Designing an antibody Fv against a Peribacillus DUF1871 protein

The target is a DUF1871 family protein from Peribacillus. Its binding site is largely helical, with flanking loops, and mixes glutamates with hydrophobic side chains.

Target sequence: MAEDLYSQVQKLLENWDPFEVGADGYETEIAECMQAIYEVDSVEELSAKIINIYEFSFGEVIKIEDAKKIAAEILLLKEQSSCS

Starting Fv: VH: EVQLVESGAEVKKPGASVKVSCKASGYTSRKQFMHWVRQAPGQRLEWMGWILLDNGTTKYSQKFQDRVTITRDTSASTAYMELSSLRSEDTAIYYCARLPQTKTPSGRLKTGRYFAYWGQGTLVTVSS VL: QSALTQPASVSGSPGQSITISCTGTSSDIGRYDYVSWFQQHPGKAPKLMLYDVSKRPSGVSSRFSGSKSGNTASLTISGLQAEDEADYYCSSYISGFEFVFGGGTKLTVL

This is the structural model for those sequences.
Amino acid sequence: MAEDLYSQVQKLLENWDPFEVGADGYETEIAECMQAIYEVDSVEELSAKIINIYEFSFGEVIKIEDAKKIAAEILLLKEQSSCS
Amino acid sequence: EVQLVESGAEVKKPGASVKVSCKASGYTSRKQFMHWVRQAPGQRLEWMGWILLDNGTTKYSQKFQDRVTITRDTSASTAYMELSSLRSEDTAIYYCARLPQTKTPSGRLKTGRYFAYWGQGTLVTVSS
Amino acid sequence: QSALTQPASVSGSPGQSITISCTGTSSDIGRYDYVSWFQQHPGKAPKLMLYDVSKRPSGVSSRFSGSKSGNTASLTISGLQAEDEADYYCSSYISGFEFVFGGGTKLTVL
């Protein structure tokens, strides 16, 4: 039942696919997002990091509302994982 | 094929400024970073900063932020690094360097996290 | 002012294997798998030999290999040749589009 946090976030971000590059195209961004989760605790902070990570790789800015939505989903997974 | 060509060597006096140019060719997208890295004689490589050629956004290392300005000219695919208030310790070879861009299956460009391309280097000598 | 730590020099004889270490912290080498190695001959710009810890660019000999464990990355050169005599630098991506370099290692081929 319980997948580890990395696997859950990886699936979420691969399915998100905001630039339509395919699930395999985000390995580096997913690794960087996993580090960001250890650095911040709020939707605002995590969404800002997500925007920067993806902008560095793809040169495009994700809309703040889309970044906040995915950040909220990630933080929910993080909270569920840390209860053990 | 990616090529980076820098301006010629410079000799400057302490207190002056220097501006080094780097012209890029062989790129298919303007959404690219240009980094600057320097190497003083017998010393390690030091990262100085970057500019995003598309919109001119910059970031500078803390060591250089008070004296470095990186700019670009999109009409010529050229970046510039200007270092002010020169001291003898600024004698170094100044390199421009680029991260690679690879195409994803959808045709989008994705930027790597390594310096694949280097200019030939510009020697700046600061002496009285 | 952070820097990655490399030995100042290493040496080996033709045909031998040598390993150059690059030690950082959990904030750089230990954070991601974005370690690069550069070869620099006198008067030349750095040349990328390895990226992403162990990947070789096209045209780089399979004699060059890389690995990482914790906060230490390693470059191994097998079948050492005279032209391998050069300075070798490691680098690591940190975050925020910033990079850090090692102090460099002079490789002498005897």

Binder residues are marked HC (heavy chain) or LC (light chain) and numbered sequentially along each chain; unmarked residues belong to the target. All structures are computed, and the effect of each substitution is inferred from them rather than measured.

1. HC T104Y + HC K110L + LC Y32F alters a threonine touching V21, a lysine engaging G25, T28, E29 and F58, and a tyrosine against E32 and Q35. The combination greatly weakens the predicted interaction and is dropped. No reliable pose emerges, but leucine cannot keep the lysine's salt bridge to E29, a plausible cause.

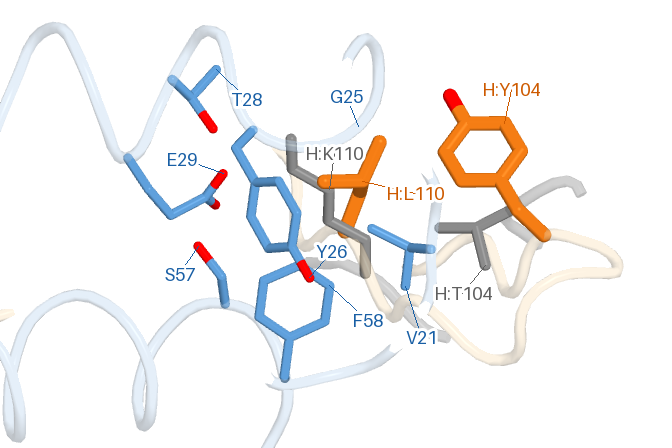
HC K110L + HC T104Y overlaid on the earlier pose near V21 and E29, with old side chains gray, new ones orange and target residues blue. Throughout, dashed lines are the polar contacts of just the one model drawn; only those that persist from model to model count as bonds in the text.

2. HC R108L + HC L109P + HC T111D replaces an arginine contacting F19, V21, F58 and E60, a peripheral leucine, and a threonine bonded backbone to backbone with S57. In this variant, the modelled hold is far weaker, and the start is retained. The pose is uncertain; proline may distort the loop, or aspartate may be repelled by the acidic site.

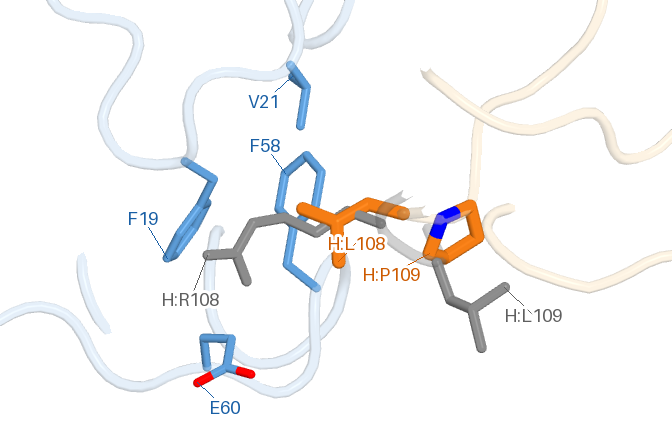
HC R108L + HC L109P with F19, V21, F58 and E60.

3. The next change is HC K31S + HC G112M + HC R113K. The original lysine pairs with E60, the glycine grazes F56, and the arginine engages E32, F56 and S57. The predicted outcome is a steep decline, so the set is discarded. No dependable structure results, though methionine may crowd the loop, and lysine may lack arginine's hydrogen-bonding range.

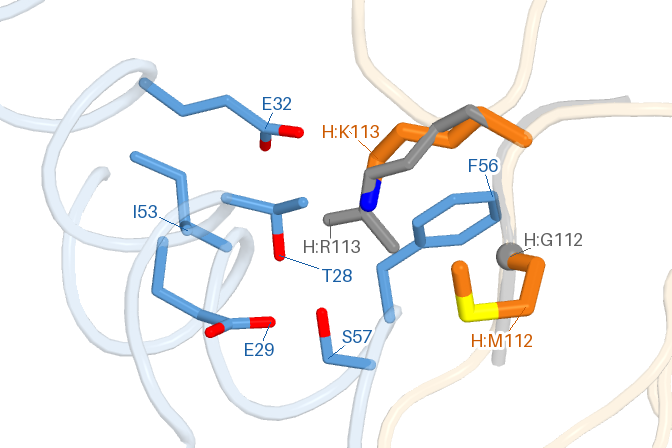
HC R113K + HC G112M overlaid on the earlier pose near E32, F56 and S57.

4. HC P105D + HC S106T changes a proline with no lasting contact and a serine that skims E20 and V21. The pair leaves the predicted interaction about the same and is not kept. The threonine hydrogen-bonds to the E20 backbone, perhaps gaining little over a bond to water.

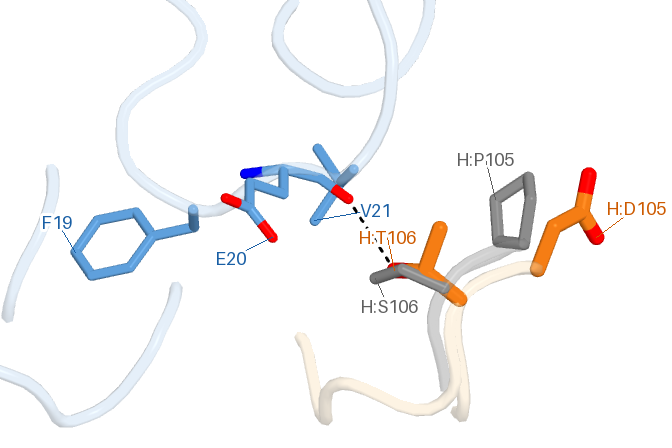
HC S106T + HC P105D with F19, E20 and V21.

5. HC L99F + HC R108T + LC F97H replaces two residues lying against F56 and the arginine that pairs with E60. The computed hold is essentially unchanged, and the start remains the running best. Both F56 contacts survive, while the threonine touches only V21. The arginine's salt bridge seems dispensable here, possibly because HC K31 now also rests against E60.

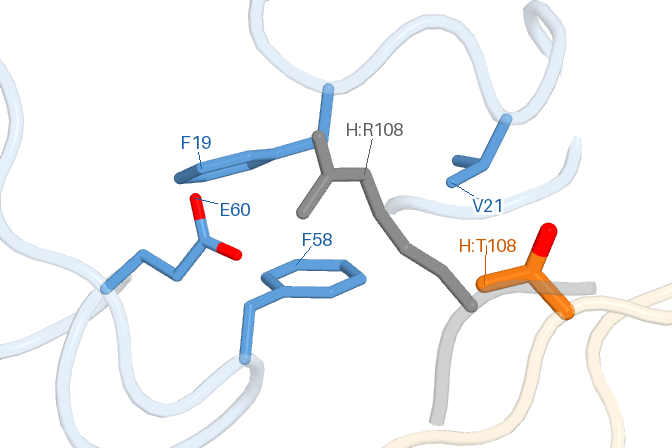
HC R108T with F19, V21, F58 and E60.

6. HC K110N + HC T111S shortens the lysine paired with E29 and the threonine against S57. The outcome is a large predicted decline, with no trustworthy pose, and the pair is dropped. As in step 1, removing a long, positive side chain beside E29 is a likely cause.

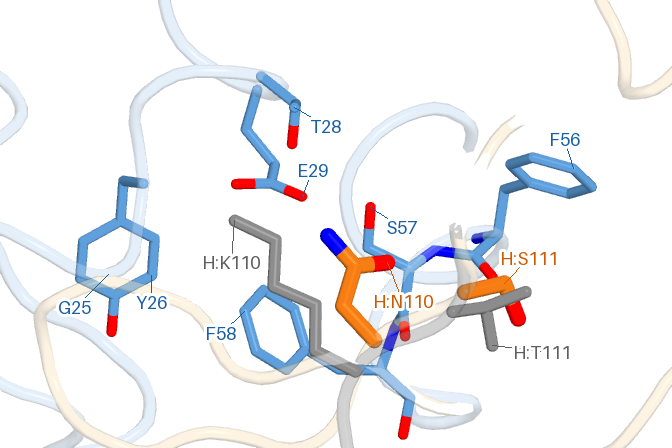
HC K110N + HC T111S overlaid on the earlier pose near G25, E29 and S57.

7. HC T111L + LC R31G replaces that same threonine and an arginine contacting Q35 and E39. This has little effect on the modelled interaction and is not carried forward. Leucine preserves the backbone bond to S57. New links from HC S106 to D24 and HC R113 to E29 may offset contacts lost at E39, E32 and F56.

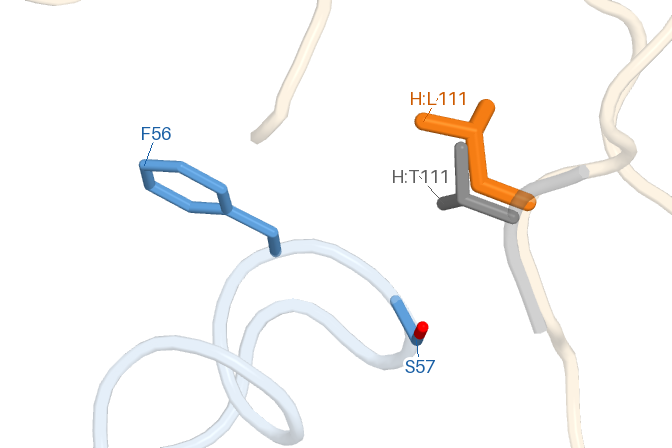
HC T111L with F56 and S57.

8. HC K31H + HC P105I + HC R113W changes the salt-bridge partners of E60 and E32, along with the noncontacting proline. The variant's predicted hold is much weaker, and it is set aside without a credible pose. Step 3 changes the same two basic residues, suggesting that at least one matters.

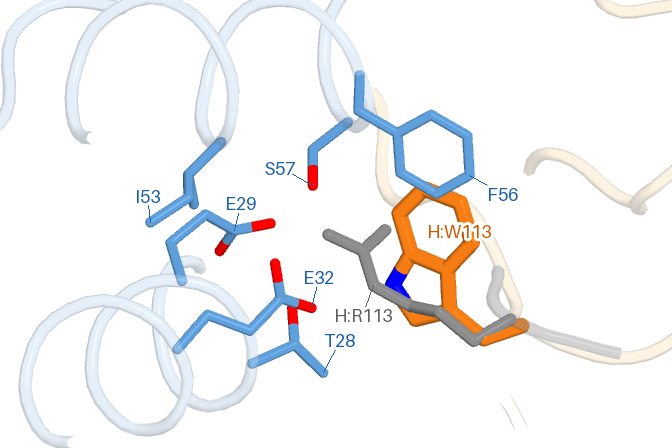
HC R113W overlaid on the earlier pose near E32, F56 and S57.

9. HC F33M + LC R31L + LC Y32D replaces a ring on F56, the arginine paired with E39, and the tyrosine over E32 and Q35. Predicted binding declines sharply, so the running best stands. The complex is too uncertain to interpret, but an aspartate beside E32 would invite repulsion.

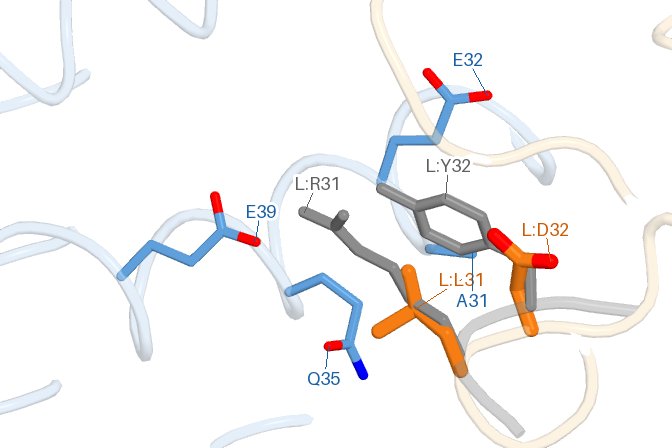
LC Y32D + LC R31L overlaid on the earlier pose near E32, Q35 and E39.

10. HC L99Q + HC T111N changes the leucine against F56 and the threonine against S57. The pair strengthens the predicted interaction and gives a new running best. Asparagine keeps the S57 contacts and adds a hydrogen bond to the F56 backbone, while glutamine only brushes F56. LC F97 also meets N52, and LC F99 meets F56. The added bond may explain the gain, though neither substitution is tested alone.

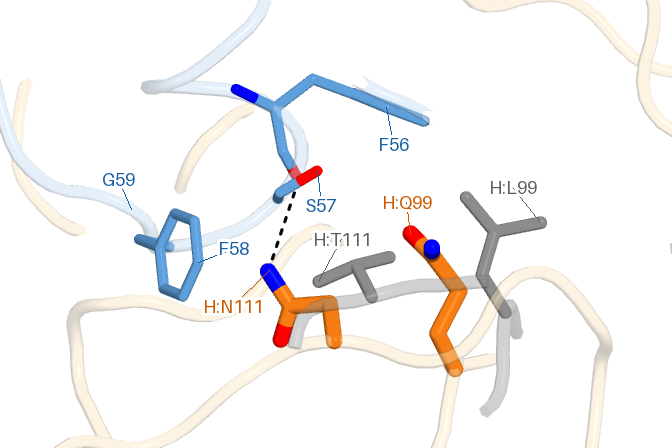
HC T111N + HC L99Q with F56, S57, F58 and G59.

11. HC N111R + LC Y32K replaces the asparagine bonded to F56 and S57 and the tyrosine on E32. The modelled hold is far weaker, no clear pose forms, and the pair is rejected. Positive charge evidently does not help everywhere on this acidic site; arginine may fit poorly where the short amide sits.

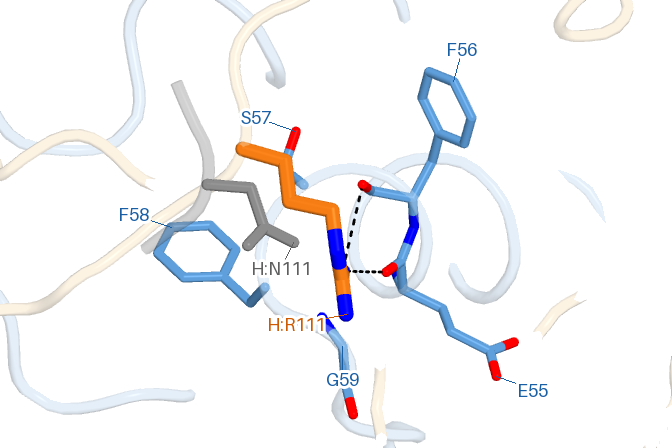
HC N111R with E55, F56, S57 and F58.

12. HC T104Y + LC Y32F revisits the threonine on V21 and the tyrosine on E32. The predicted outcome is an improvement, and both are kept. The new tyrosine spans V21 and G25, and phenylalanine stays against E32. The broader packing may outweigh lost hydrogen bonds to the F19 and F56 backbones. Both substitutions also occur in step 1, implicating HC K110L there, although the background differs.

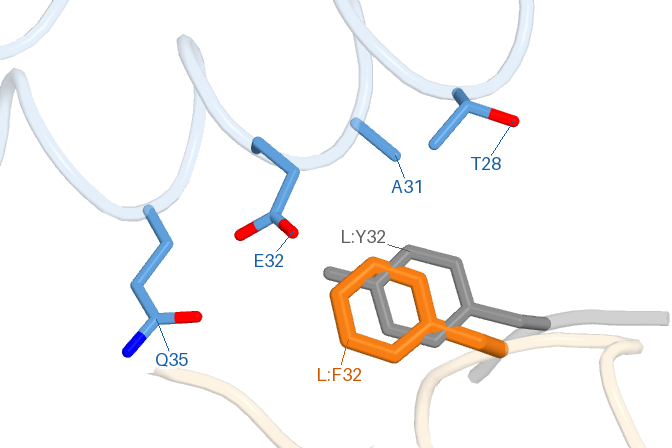
LC Y32F with T28, A31, E32 and Q35.

13. HC S106W + LC F32Y + LC F97M changes a serine now bonded to the E20 backbone, the ring on E32, and a ring touching N52, I53 and F56. The computed hold is stronger, making this the running best. Tryptophan only skims E20, the restored tyrosine regains Q35, and methionine retains N52 and F56. HC H35 and HC Q99 now pack against F56, so flexible methionine may let its neighbours settle, though its share cannot be separated.

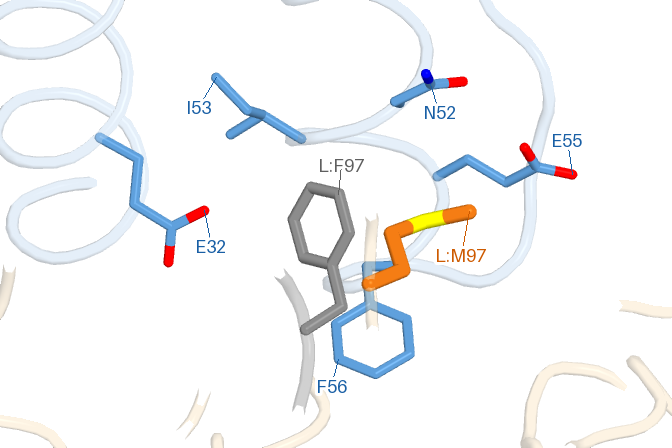
LC F97M with N52, I53 and F56.

14. HC R108T + LC Y34T + LC Y93E replaces the arginine at F19, V21 and E60, a tyrosine that touches T28 and hydrogen-bonds to E32, and a tyrosine on F56. The set weakens the predicted interaction and is dropped. HC T108 keeps the F19 backbone bond, but LC T34 scarcely reaches E32, and LC E93 puts a like charge beside it. Since step 5 tolerates HC R108T, the light-chain substitutions are the likelier cause.

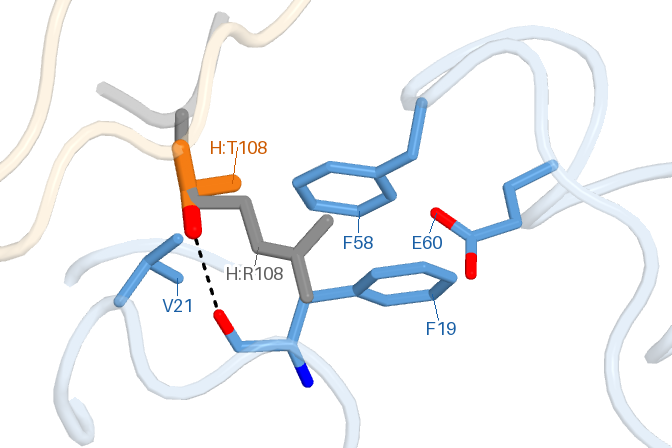
HC R108T with F19, V21, F58 and E60.

15. HC H35L + HC Q99L + LC I94N changes two polar residues against F56 and an isoleucine with no persistent contact. Predicted binding improves, and all three are carried forward. Only the restored HC L99 steadily touches the target, at F56. Less polar surroundings may suit that ring, but the contacts, a few of which disappear elsewhere, do not explain the gain.

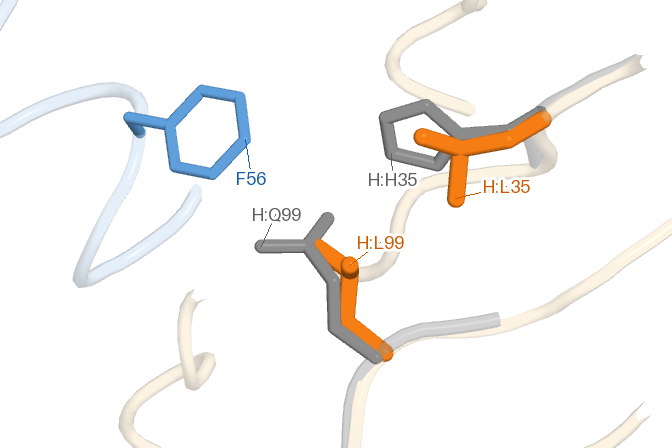
HC Q99L + HC H35L with F56.

16. HC K110R + HC N111I replaces the lysine linking G25 and E29 and the asparagine bonded to the F56 and S57 backbones. This greatly weakens the modelled interaction, leaves the pose unresolved, and is not kept. Isoleucine's side chain cannot form hydrogen bonds, and arginine may fit poorly despite preserving the charge.

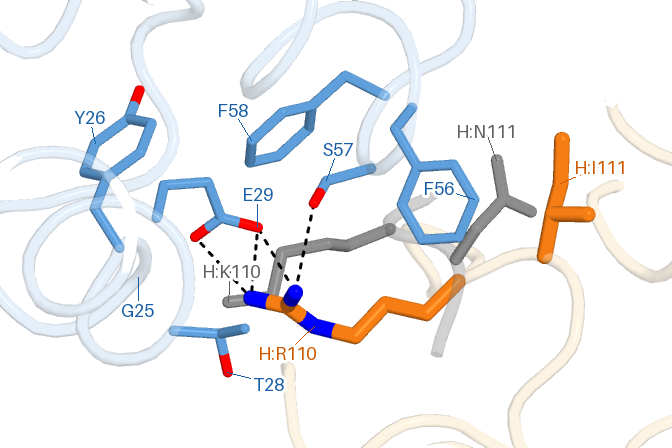
HC K110R + HC N111I overlaid on the earlier design near G25, E29, F56 and S57.

The overall best is the design from step 15, predicted to bind far better than the start. Its net substitutions are HC H35L + HC T104Y + HC S106W + HC T111N + LC I94N + LC F97M.

Final Fv: VH: EVQLVESGAEVKKPGASVKVSCKASGYTSRKQFMLWVRQAPGQRLEWMGWILLDNGTTKYSQKFQDRVTITRDTSASTAYMELSSLRSEDTAIYYCARLPQTKYPWGRLKNGRYFAYWGQGTLVTVSS VL: QSALTQPASVSGSPGQSITISCTGTSSDIGRYDYVSWFQQHPGKAPKLMLYDVSKRPSGVSSRFSGSKSGNTASLTISGLQAEDEADYYCSSYNSGMEFVFGGGTKLTVL

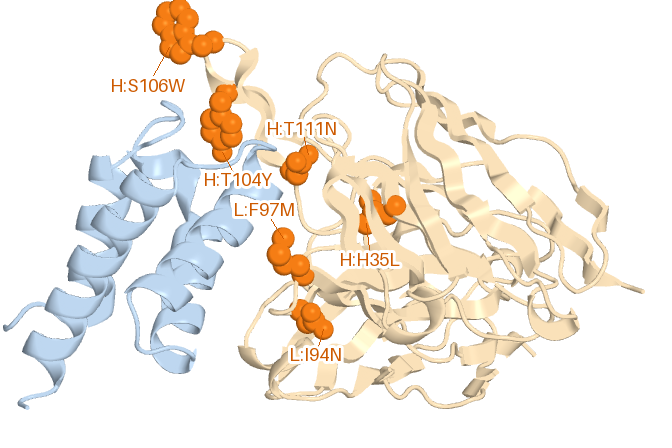
The final complex, with the target pale blue, the binder pale orange and side chains that differ from the start as orange spheres.

The predictions favor a binder that surrounds F56 with aromatic and aliphatic side chains: HC F33, HC W50, HC L99, LC Y93, LC M97 and LC F99. They also favor precisely placed positive charges, most clearly HC K110 at E29, with HC R113 at E32 and HC K31 at E60. The salt bridges of HC R108 and LC R31 appear more negotiable. A short amide at HC 111 suits the backbone of F56 and S57, while rings at HC 104, LC 32 and LC 34 cover V21, G25 and the surface around E32.

The models argue against replacing HC K110, putting acidic residues near E32, or assuming that any positive side chain will serve. Because every step combines substitutions, these preferences for individual positions remain inferences.